The starting design is a 118-residue nanobody (VHH) modelled against a NifU N-terminal domain-containing protein of the NIF FeS cluster assembly system, from Thiopseudomonas alkaliphila. All structures and outcomes below are model predictions, and none has been tested by experiment.

Target sequence: MGHAMPTPTTINALQLTKHYAAQVRRDKTLTLEPPNSLLRTELQVPDVPGTQLTLEAHIVKGKLQALGYRIRSCSLGQAALGILLQYHQGLTLAQLTQAQQQLTDVLAGTLTDVSQLIWPELALFADAVTLTERHPVALLPFNGLIQLFTQAQTQELSANPSLT

Starting nanobody: QVQLQESGGGLVQAGGSLRLSCAASAAIFRRNPMGWYRQAPGKERAAAAAALFNGDTLAADSVKGRFTISRDNAKNTVYLQMNSLKPEDTAVYYCAALKLSSRYREYWGQGTQVTVSS

Co-folded model of the target and the binder:
């Protein structure tokens, strides 16, 4: 069945976007014991019907150890999750928040010096500035994972009330 | 001012190996995926391989398994290890800094000739 497609003459932003989107087209379910130790969230984008994201996370001492996902979205959302996946091992809330803000600024067209990006791949979204209806889709994986970090902090505080 | 500098080209017999190097300025290297293109006589320039920031690579089917691209972030250098060379690999090889967006420019080296004799 493997009919090789012709190799493209150029590796460009479209090809790179496809590369990152492809990383997350197959669902990944985490299997941890006990199962209720996984953090989980389900998100949609109200103005973009059909966009759905499920994230699962194992966060230990403020660092992401494992990330599960199921995403149904346009390629911007898939690529955003694919880029996040590249940086997920050991990710902290501070790093994630910085990346989310930088993506927001790239999408708004206000971050033009790409050397400031902590993840240079976020520059791919500069071509989406005018697709304002798609911006929430690109941000969805970041906002979803931020929710899971918030859940982790809440569980940590409940289990160890002396931590402040 | 030269921003990308290729080296390592030359003449080699079929079945042989070459290693191409491309030194880049830190500013370009840190902001761009790096790649190698080639242009065989009478053909359009085509992508051979690319190295992304996290170590992921892309390679054309015609060179998959034979060419290996790598990047050394400490030296701002990208390499193309070419093994099992064939006469059809004869081309000018160009180092390139790939643009991530239409808002940014591509950067290209001057090219280095690789000739594979039968």
């Amino acid at each position: 069945m493997g009919h090789a497609m012709p190799t493209p003459t150029t590796i460009n932003a479209l090809q790179l976007t496809k590369h990152y989107a492809a990383q997350v087209r197959r669902d990944k379910t985490l299997t941890l014991e006990p199962p209720n130790s996984l953090l989980r969230t389900e998100l949609q984008v109200p103005d973009v019907p059909g966009t759905q994201l499920t994230l699962e996370a194992h966060i230990v001492k403020g660092k992401l150890q494992a990330l599960g996902y199921r995403i149904r979205s346009c390629s911007l959302g898939q690529a955003a999750l694919g880029i996040l996946l590249q940086y997920h091992q050991g990710l902290t809330l501070a790093q994630l928040t910085q990346a989310q803000q930088q993506l927001t600024d790239v999408l708004a067209g206000t971050l033009t010096d790409v050397s400031q990006l902590i993840w240079p791949e976020l520059a791919l979204f500069a071509d989406a500035v005018t697709l304002t209806e798609r911006h929430p889709v690109a941000l969805l994986p970041f906002n979803g994972l931020i929710q899971l970090f918030t859940q982790a902090q809440t569980q940590e505080l409940s289990a160890n009330p002396s931590l402040t | 001012q030269v921003q990308l500098q290729e080296s390592g080209g030359g003449l080699v017999q079929a079945g042989g190996s070459l290693r191409l190097s491309c030194a880049a300025s830190a500013a370009i290297f840190r902001r761009n995926p790096m790649g190698w293109y080639r242009q065989a006589p009478g053909k359009e320039r085509a992508a051979a391989a690319a190295a992304l920031f996290n170590g992921d690579t892309l390679a054309a089917d015609s060179v998959k398994g034979r060419f290996t691209i790598s990047r050394d972030n400490a030296k701002n250098t990208v390499y193309l290890q070419m093994n099992s060379l064939k006469p059809e690999d004869t081309a000018v090889y160009y180092c390139a800094a790939l643009k991530l967006s239409s808002r940014y420019r591509e950067y290209w080296g001057q090219g280095t000739q690789v000739t594979v004799s039968s």

Numbering runs sequentially along each chain and follows no antibody scheme. The nanobody's framework meets a loop near the target's N-terminus, where binder Tyr37 and Ala47 hydrogen bond to the backbone of target Ile11 and Thr9. CDR2 lies across target Leu16, His19, Gln86, Pro120 and Glu121. CDR3 reaches target Ile11, Val114 and the helix from Ala123 to Asp127, while Arg31 of CDR1 rests against target Ser115.

Mutations are all in the binder. Each variant is built on and compared with the reference, the best design up to that point, beginning with the starting design.

## Variant 1: positions 52 and 101

With leucine 52 to isoleucine and serine 101 to glutamate, the binder's predicted hold on the target loosens sharply. In the reference, binder Leu52 lies against target Leu16 and His19, and binder Ser101 hydrogen bonds to target Asp127. The variant has no reliable placement, so its contacts cannot be read. Glutamate would put a negative charge beside that aspartate, and isoleucine branches closer to the backbone than leucine; either could be responsible.

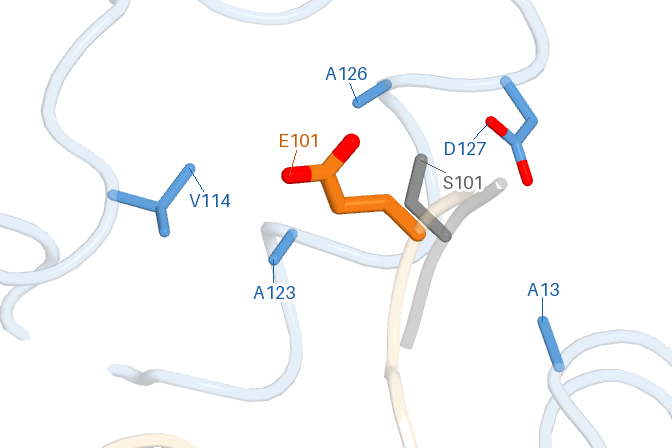
Serine 101 to glutamate near target Ala123, Ala126 and Asp127, with the old side chain gray, the new one orange and target residues blue. Only one of the repeated predictions is pictured each time, with dashes for its possible hydrogen bonds; the text goes by what most predictions agree on, which may be fewer bonds.

## Variant 2: positions 56 and 58

Introduced together, aspartate 56 to alanine and leucine 58 to lysine give a predicted affinity that is badly compromised. Binder Asp56 hydrogen bonds to target His19 and Gln86, and binder Leu58 covers target Ile11 and His19. Alanine cannot make those bonds, and lysine brings charge to a largely nonpolar contact. Both are plausible costs, but the model finds no convincing way to dock this variant.

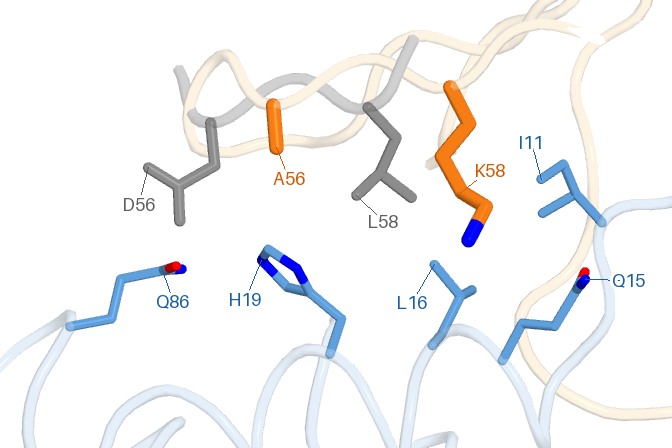
Leucine 58 to lysine and aspartate 56 to alanine, with target Ile11, His19 and Gln86.

## Variant 3: positions 56 and 100

Aspartate 56 to glycine with leucine 100 to phenylalanine leaves the nanobody a much weaker binder in the model. Again there is no trustworthy complex to inspect. Glycine gives up the side-chain bonds to target His19 and Gln86, while phenylalanine needs more room than leucine beside target Ala123 and Leu124. Losing Asp56 is common to this variant and the previous one, which makes it a suspect, though neither isolates it.

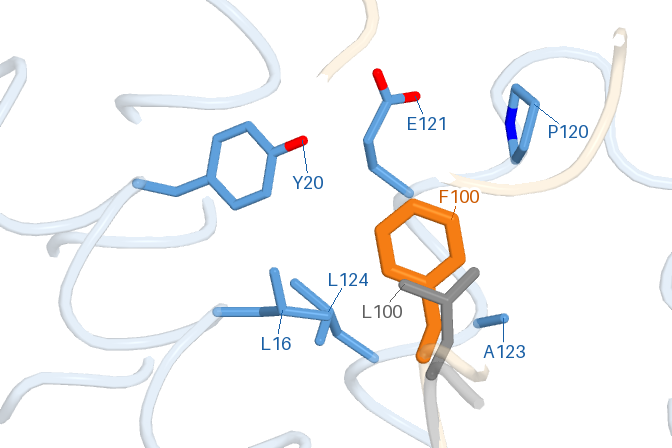
Leucine 100 to phenylalanine, with target Pro120, Ala123 and Leu124.

## Variant 4: positions 31 and 58

Carrying arginine 31 to phenylalanine and leucine 58 to serine, the nanobody is predicted to bind far more loosely. Its position on the target becomes uncertain. Phenylalanine replaces a flexible hydrogen-bond donor beside target Ser115 with a rigid ring, and serine is probably too short to cover target Ile11 and His19 as leucine does. The starting design remains the reference.

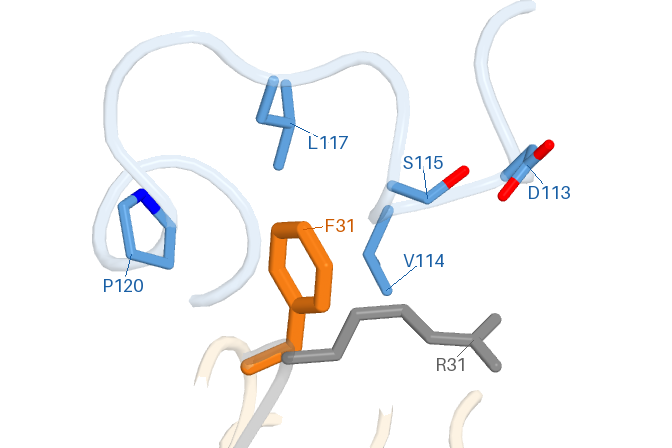
Arginine 31 to phenylalanine, with target Val114, Ser115 and Leu117.

## Variant 5: positions 53 and 99

Phenylalanine 53 to leucine plus lysine 99 to arginine is likely a better binder than the reference, according to the model. Binder Leu53 keeps the ring's contacts with target Pro120 and Glu121, so an aromatic seems unnecessary there. Binder Lys99 only grazes target Leu16, and Arg99 makes no lasting contact.

The gains appear elsewhere: binder Arg103 hydrogen bonds to the backbone of target Ala126 and meets Val129, and binder Tyr104 reaches target Ala126. CDR3 may settle better, but neither mutation can be credited alone. Both are carried into the new reference.

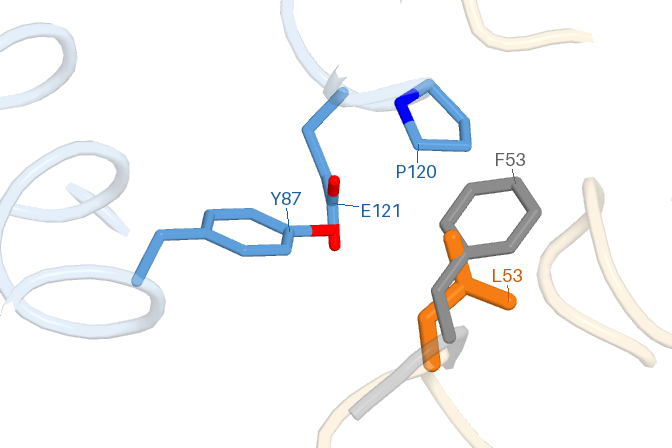
Phenylalanine 53 to leucine, with target Tyr87, Pro120 and Glu121.

## Variant 6: position 100

Modelled here is leucine 100 to glutamine, which appears to leave binding essentially unaffected. Binder Leu100 sits against target Pro120, Ala123 and Leu124, whereas glutamine contacts target Leu16 instead. The backbone bond from binder Ala47 to target Thr9 disappears, as does the contact of binder Arg103 with target Val129. The position evidently tolerates a polar residue of similar size, although the contacts do not explain why these losses cost so little. Leucine stays.

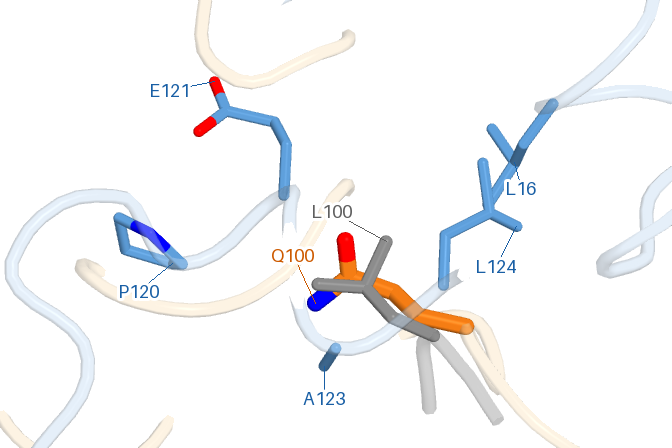
Leucine 100 to glutamine, with target Leu16, Pro120, Ala123 and Leu124.

## Variant 7: position 53

With leucine 53 to alanine, the computed hold on the target loosens greatly. The contact with target Pro120 and Glu121 gives way to a complex the model cannot place with confidence. As this is a single mutation, the loss belongs to position 53. A methyl group probably cannot reach the surface that both leucine and phenylalanine cover.

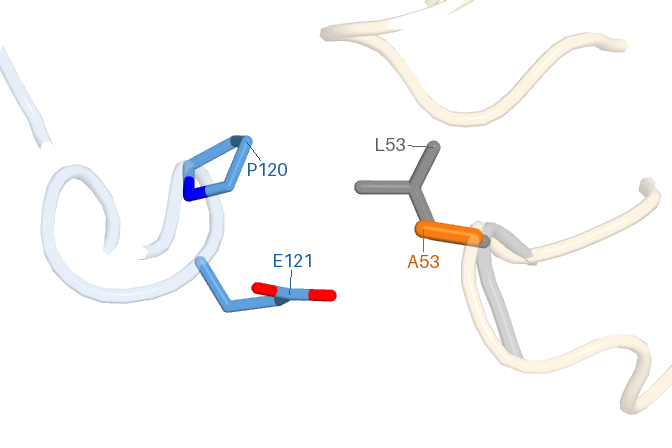
Leucine 53 to alanine, with target Pro120 and Glu121.

## Variant 8: positions 54 and 56

Asparagine 54 to glutamate and aspartate 56 to tyrosine give a compromised predicted affinity. Binder Asn54 hydrogen bonds to target Gln86; Glu54 bonds to target His19 and Tyr20 instead, but sits close to the like charge of target Glu121. Binder Tyr56 still touches target His19 without aspartate's hydrogen bond. The nanobody moves, and its Tyr37 loses the bond to target Ile11. Repulsion and lost bonds may together outweigh the new ones.

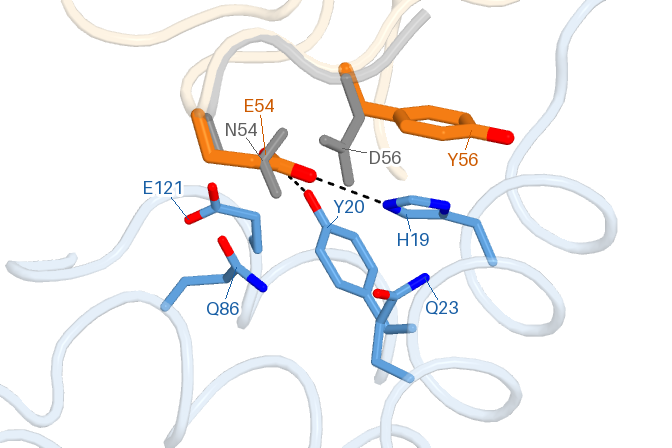
Asparagine 54 to glutamate and aspartate 56 to tyrosine, with target His19, Tyr20, Gln86 and Glu121.

## Variant 9: positions 58 and 104

Leucine 58 to serine with tyrosine 104 to alanine leaves a weaker predicted binder. Binder Leu58 covers target His19, and binder Tyr104 covers target Val114, Ala123 and Ala126; neither small replacement keeps a stable contact. The binder repositions, losing its framework bonds to target Thr9 and Ile11 and its Leu52 contact with target Leu16. Trimming two separate patches at once may leave too little to steady it.

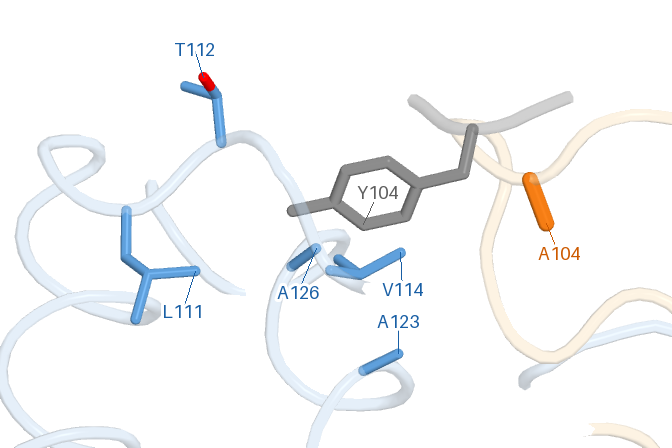
Tyrosine 104 to alanine, with target Val114, Ala123 and Ala126.

## Variant 10: positions 32 and 53

With asparagine 32 to tyrosine and leucine 53 to histidine, the nanobody is expected to bind more loosely. Binder Asn32 has no persistent target contact, and tyrosine merely brushes target Val114. Binder His53 stays against target Pro120 and hydrogen bonds to Glu121 where leucine packs against it. A polar bond may be a poor exchange for nonpolar cover, though the tyrosine could also be the cost.

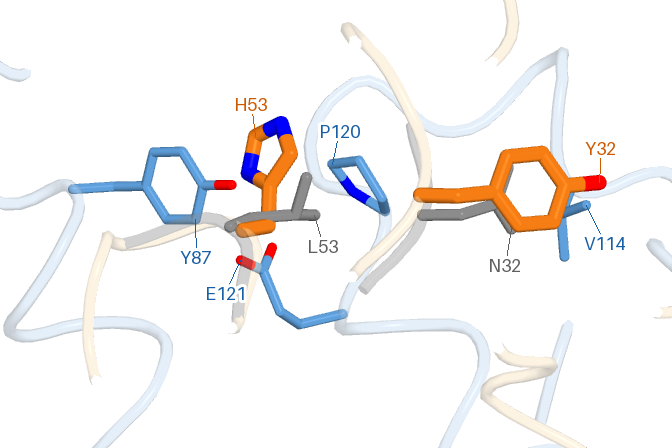
Leucine 53 to histidine and asparagine 32 to tyrosine, with target Val114, Pro120 and Glu121.

## Variant 11: positions 31 and 52

Arginine 31 to leucine plus leucine 52 to isoleucine is likely a far poorer binder, by the model's estimate. In the reference, binder Arg31 hydrogen bonds to the backbone of target Val114, Ser115 and Leu117. Leucine touches target Val114, Ser115 and Pro120, but its side chain cannot donate to backbone carbonyls. Binder Ile52 keeps target His19 and trades Leu16 for Tyr20. The lost hydrogen bonds are the more obvious cost, but Ile52 also appeared in the unsuccessful variant 1.

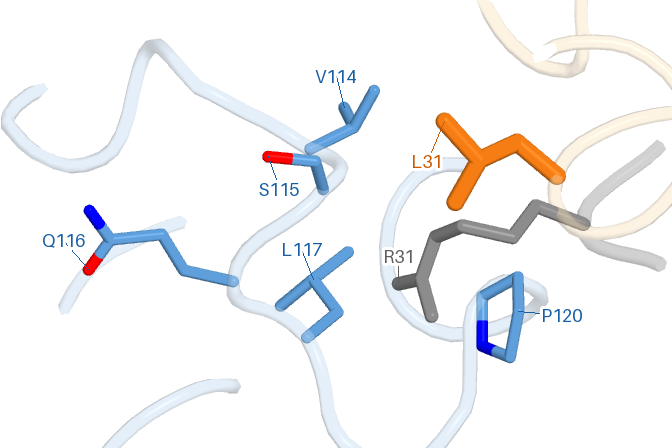
Arginine 31 to leucine, with target Val114, Ser115, Leu117 and Pro120.

## Variant 12: positions 58 and 100

This model combines leucine 58 to isoleucine and leucine 100 to alanine, which appear to impair binding. Binder Ile58 retains target His19, while binder Ala100 keeps target Ala123 and Leu124 but falls short of Pro120. The nanobody shifts, bringing its Tyr37 against target Pro8 and breaking its Ala47 bond to target Thr9. Reduced bulk at 100 or altered branching at 58 may disturb the seating.

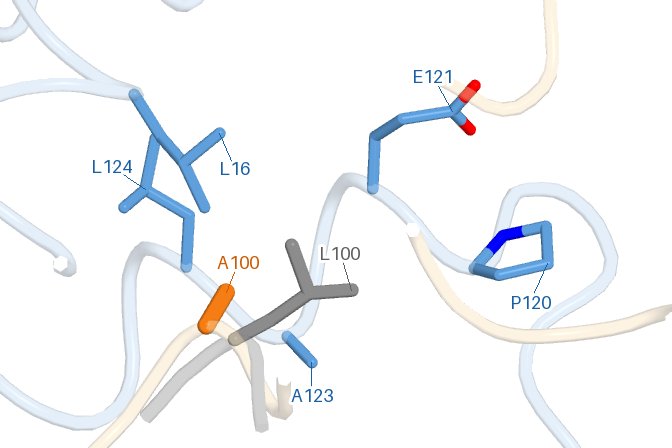
Leucine 100 to alanine, with target Pro120, Ala123 and Leu124.

## Variant 13: position 54

With asparagine 54 to lysine, the predicted hold on the target tightens. Lysine gives up the hydrogen bond to target Gln86 and lays its long chain against both Gln86 and Tyr87. Its charge may also suit nearby target Glu121, consistent with the glutamate in variant 8, although no salt bridge is seen.

Elsewhere, binder Leu52 gains target Tyr20, and binder Leu100 exchanges target Ala123 for Glu121. Binder Ser101 loses its bond to target Asp127, and binder Arg103 leaves target Val129. Lys54 joins the reference.

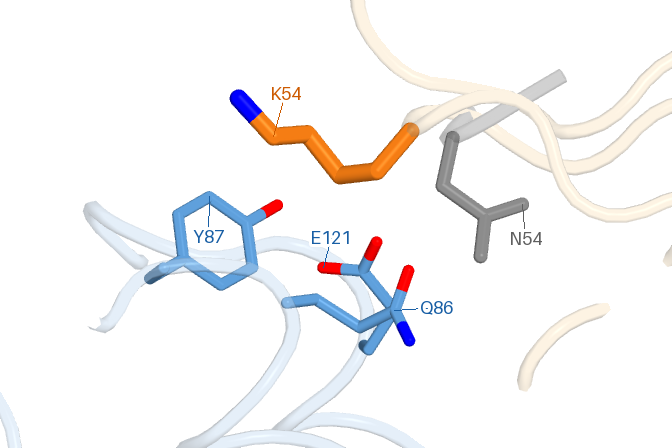
Asparagine 54 to lysine, with target Gln86, Tyr87 and Glu121.

## Variant 14: positions 101 and 104

Introducing serine 101 to glycine and tyrosine 104 to valine gives an improved predicted affinity. Binder Ser101 rests on target Ala123, and binder Tyr104 on target Val114 and Ala123; their replacements touch the target only lightly. Meanwhile binder Arg103 gains target Thr112 and Val114, and binder Ala47 gains target Thr10. Smaller residues may let CDR3 settle so that Arg103 takes over this patch. Both mutations are kept, and their separate effects are unknown.

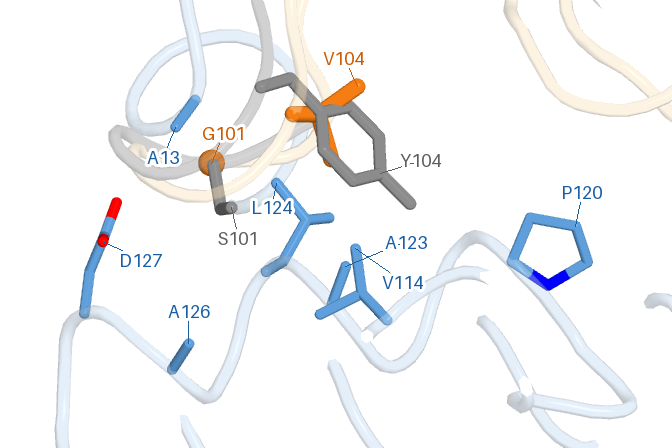
Serine 101 to glycine and tyrosine 104 to valine, with target Val114, Ala123, Leu124 and Asp127.

## Variant 15: positions 31 and 101

Arginine 31 to phenylalanine with glycine 101 to tyrosine leaves a much weaker binder in the prediction. Binder Phe31 keeps target Ser115 but loses arginine's backbone bonds and its contact with target Pro120. Binder Tyr101 reaches target Leu111, Ala123 and Ala126, far more firmly than glycine touches anything. However, binder Leu100 moves from target Glu121 to Ala123 and loses its backbone bond to Leu124, and binder Leu52 leaves target Tyr20. The added packing apparently cannot repay these losses.

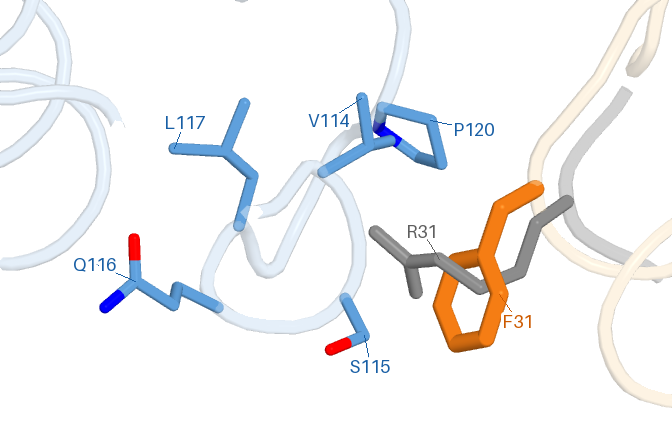
Arginine 31 to phenylalanine, with target Val114, Ser115, Leu117 and Pro120.

## Variant 16: positions 31 and 98

Given arginine 31 to proline and leucine 98 to glutamate, the nanobody is computed to bind far more loosely. Proline forfeits arginine's hydrogen bonds and only skims target Pro120. Binder Glu98 stays against target Ile11, as leucine does, and adds a bond to its backbone, but binder Ala47 loses both target Ile11 and its Thr9 bond. A charge beside the hydrophobic Ile11 may compound the loss in CDR1.

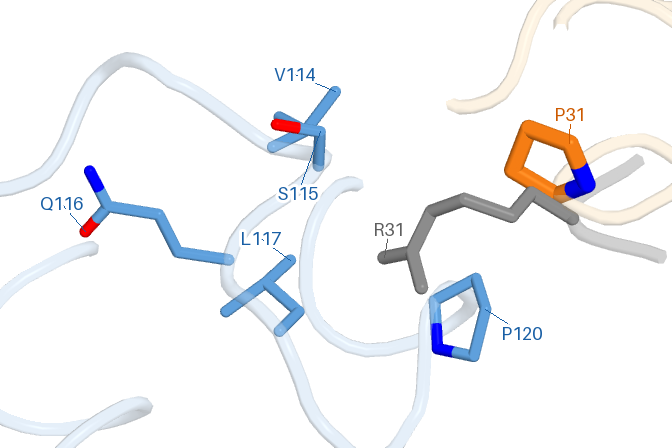
Arginine 31 to proline, with target Val114, Ser115, Leu117 and Pro120.

## Variant 17: positions 31 and 100

Arginine 31 to valine plus leucine 100 to methionine is likely a poorer binder than the reference, as modelled. Binder Val31 contacts target Val114 and Pro120 without arginine's hydrogen bonds. Binder Met100 keeps leucine's packing against target Pro120, Glu121 and Leu124, but not the backbone bond to Leu124. Binder Arg99 gains a backbone bond to target Ala13, while binder Leu52 leaves target Tyr20 and binder Arg103 leaves target Val114 and Ala126. The missing Arg31 is again a plausible cause.

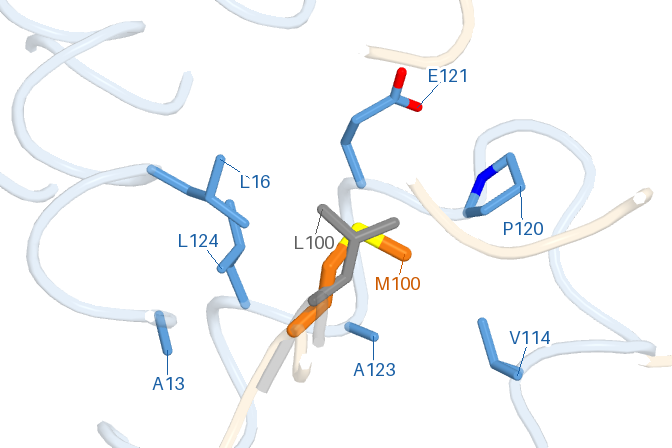
Leucine 100 to methionine, with target Pro120, Glu121 and Leu124.

## Variant 18: positions 54 and 100

Modelled together, lysine 54 to tyrosine and leucine 100 to tryptophan appear to impair binding severely. Binder Tyr54 keeps target Gln86 and Tyr87 but lacks lysine's charge. Binder Trp100 retains leucine's contacts and adds target Leu16, Tyr20 and Ala123. Yet binder Leu52 loses target Leu16, binder Leu53 loses target Glu121, and binder Ala47 loses target Thr10. The large ring may crowd out its neighbours, so more contact at one residue need not improve the interface.

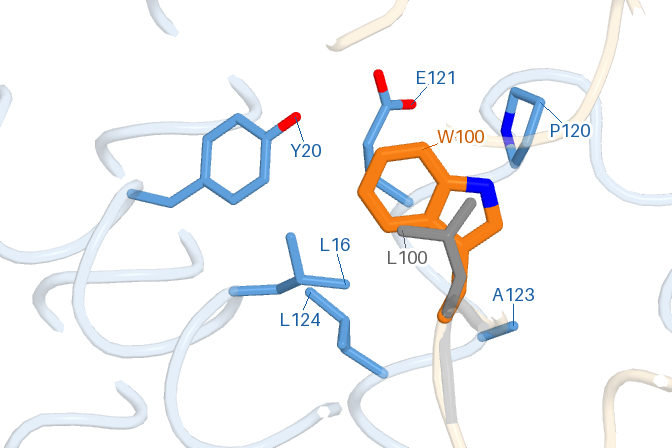
Leucine 100 to tryptophan, with target Leu16, Tyr20, Pro120 and Leu124.

## The resulting design

Variant 14 is the best design, with a confidently modelled interface and much better predicted binding than the start. It carries phenylalanine 53 to leucine, asparagine 54 to lysine, lysine 99 to arginine, serine 101 to glycine and tyrosine 104 to valine.

Final sequence: QVQLQESGGGLVQAGGSLRLSCAASAAIFRRNPMGWYRQAPGKERAAAAAALLKGDTLAADSVKGRFTISRDNAKNTVYLQMNSLKPEDTAVYYCAALRLGSRVREYWGQGTQVTVSS

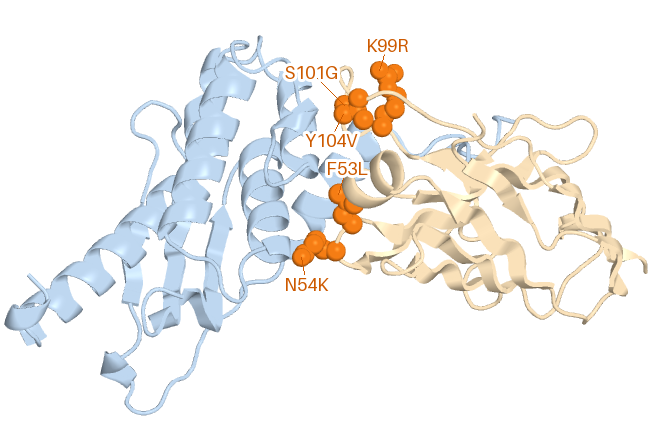
The whole final complex, with the target pale blue, the binder pale orange and side chains that differ from the start as orange spheres.

## What this target wants

The predictions favor a substantial nonpolar side chain at binder position 53, over target Pro120 and Glu121, and lysine at 54, along target Gln86 and Tyr87. Single mutations support both: alanine at 53 costs heavily, and lysine at 54 outperforms asparagine. Position 100 suits a medium-sized residue, with glutamine on par with leucine where tested.

Paired mutations give less certain support for binder Arg31 donating to the target backbone at Val114, Ser115 and Leu117, binder Asp56 bonding to target His19 and Gln86, and leucines at 52, 58 and 98 covering target Ile11, Leu16 and His19. Glycine at 101 and valine at 104 are favored together. The best model also retains bonds from binder Tyr37, Ala47, Ser102 and Arg103 to target Ile11, Thr9, Asp127 and Leu111, respectively, though these binder positions are never varied.

With the same caution about pairs, the predictions argue against nonpolar replacements for Arg31, removing Asp56, glutamate at 54, 98 or 101, and aromatic rings at 100 or 101.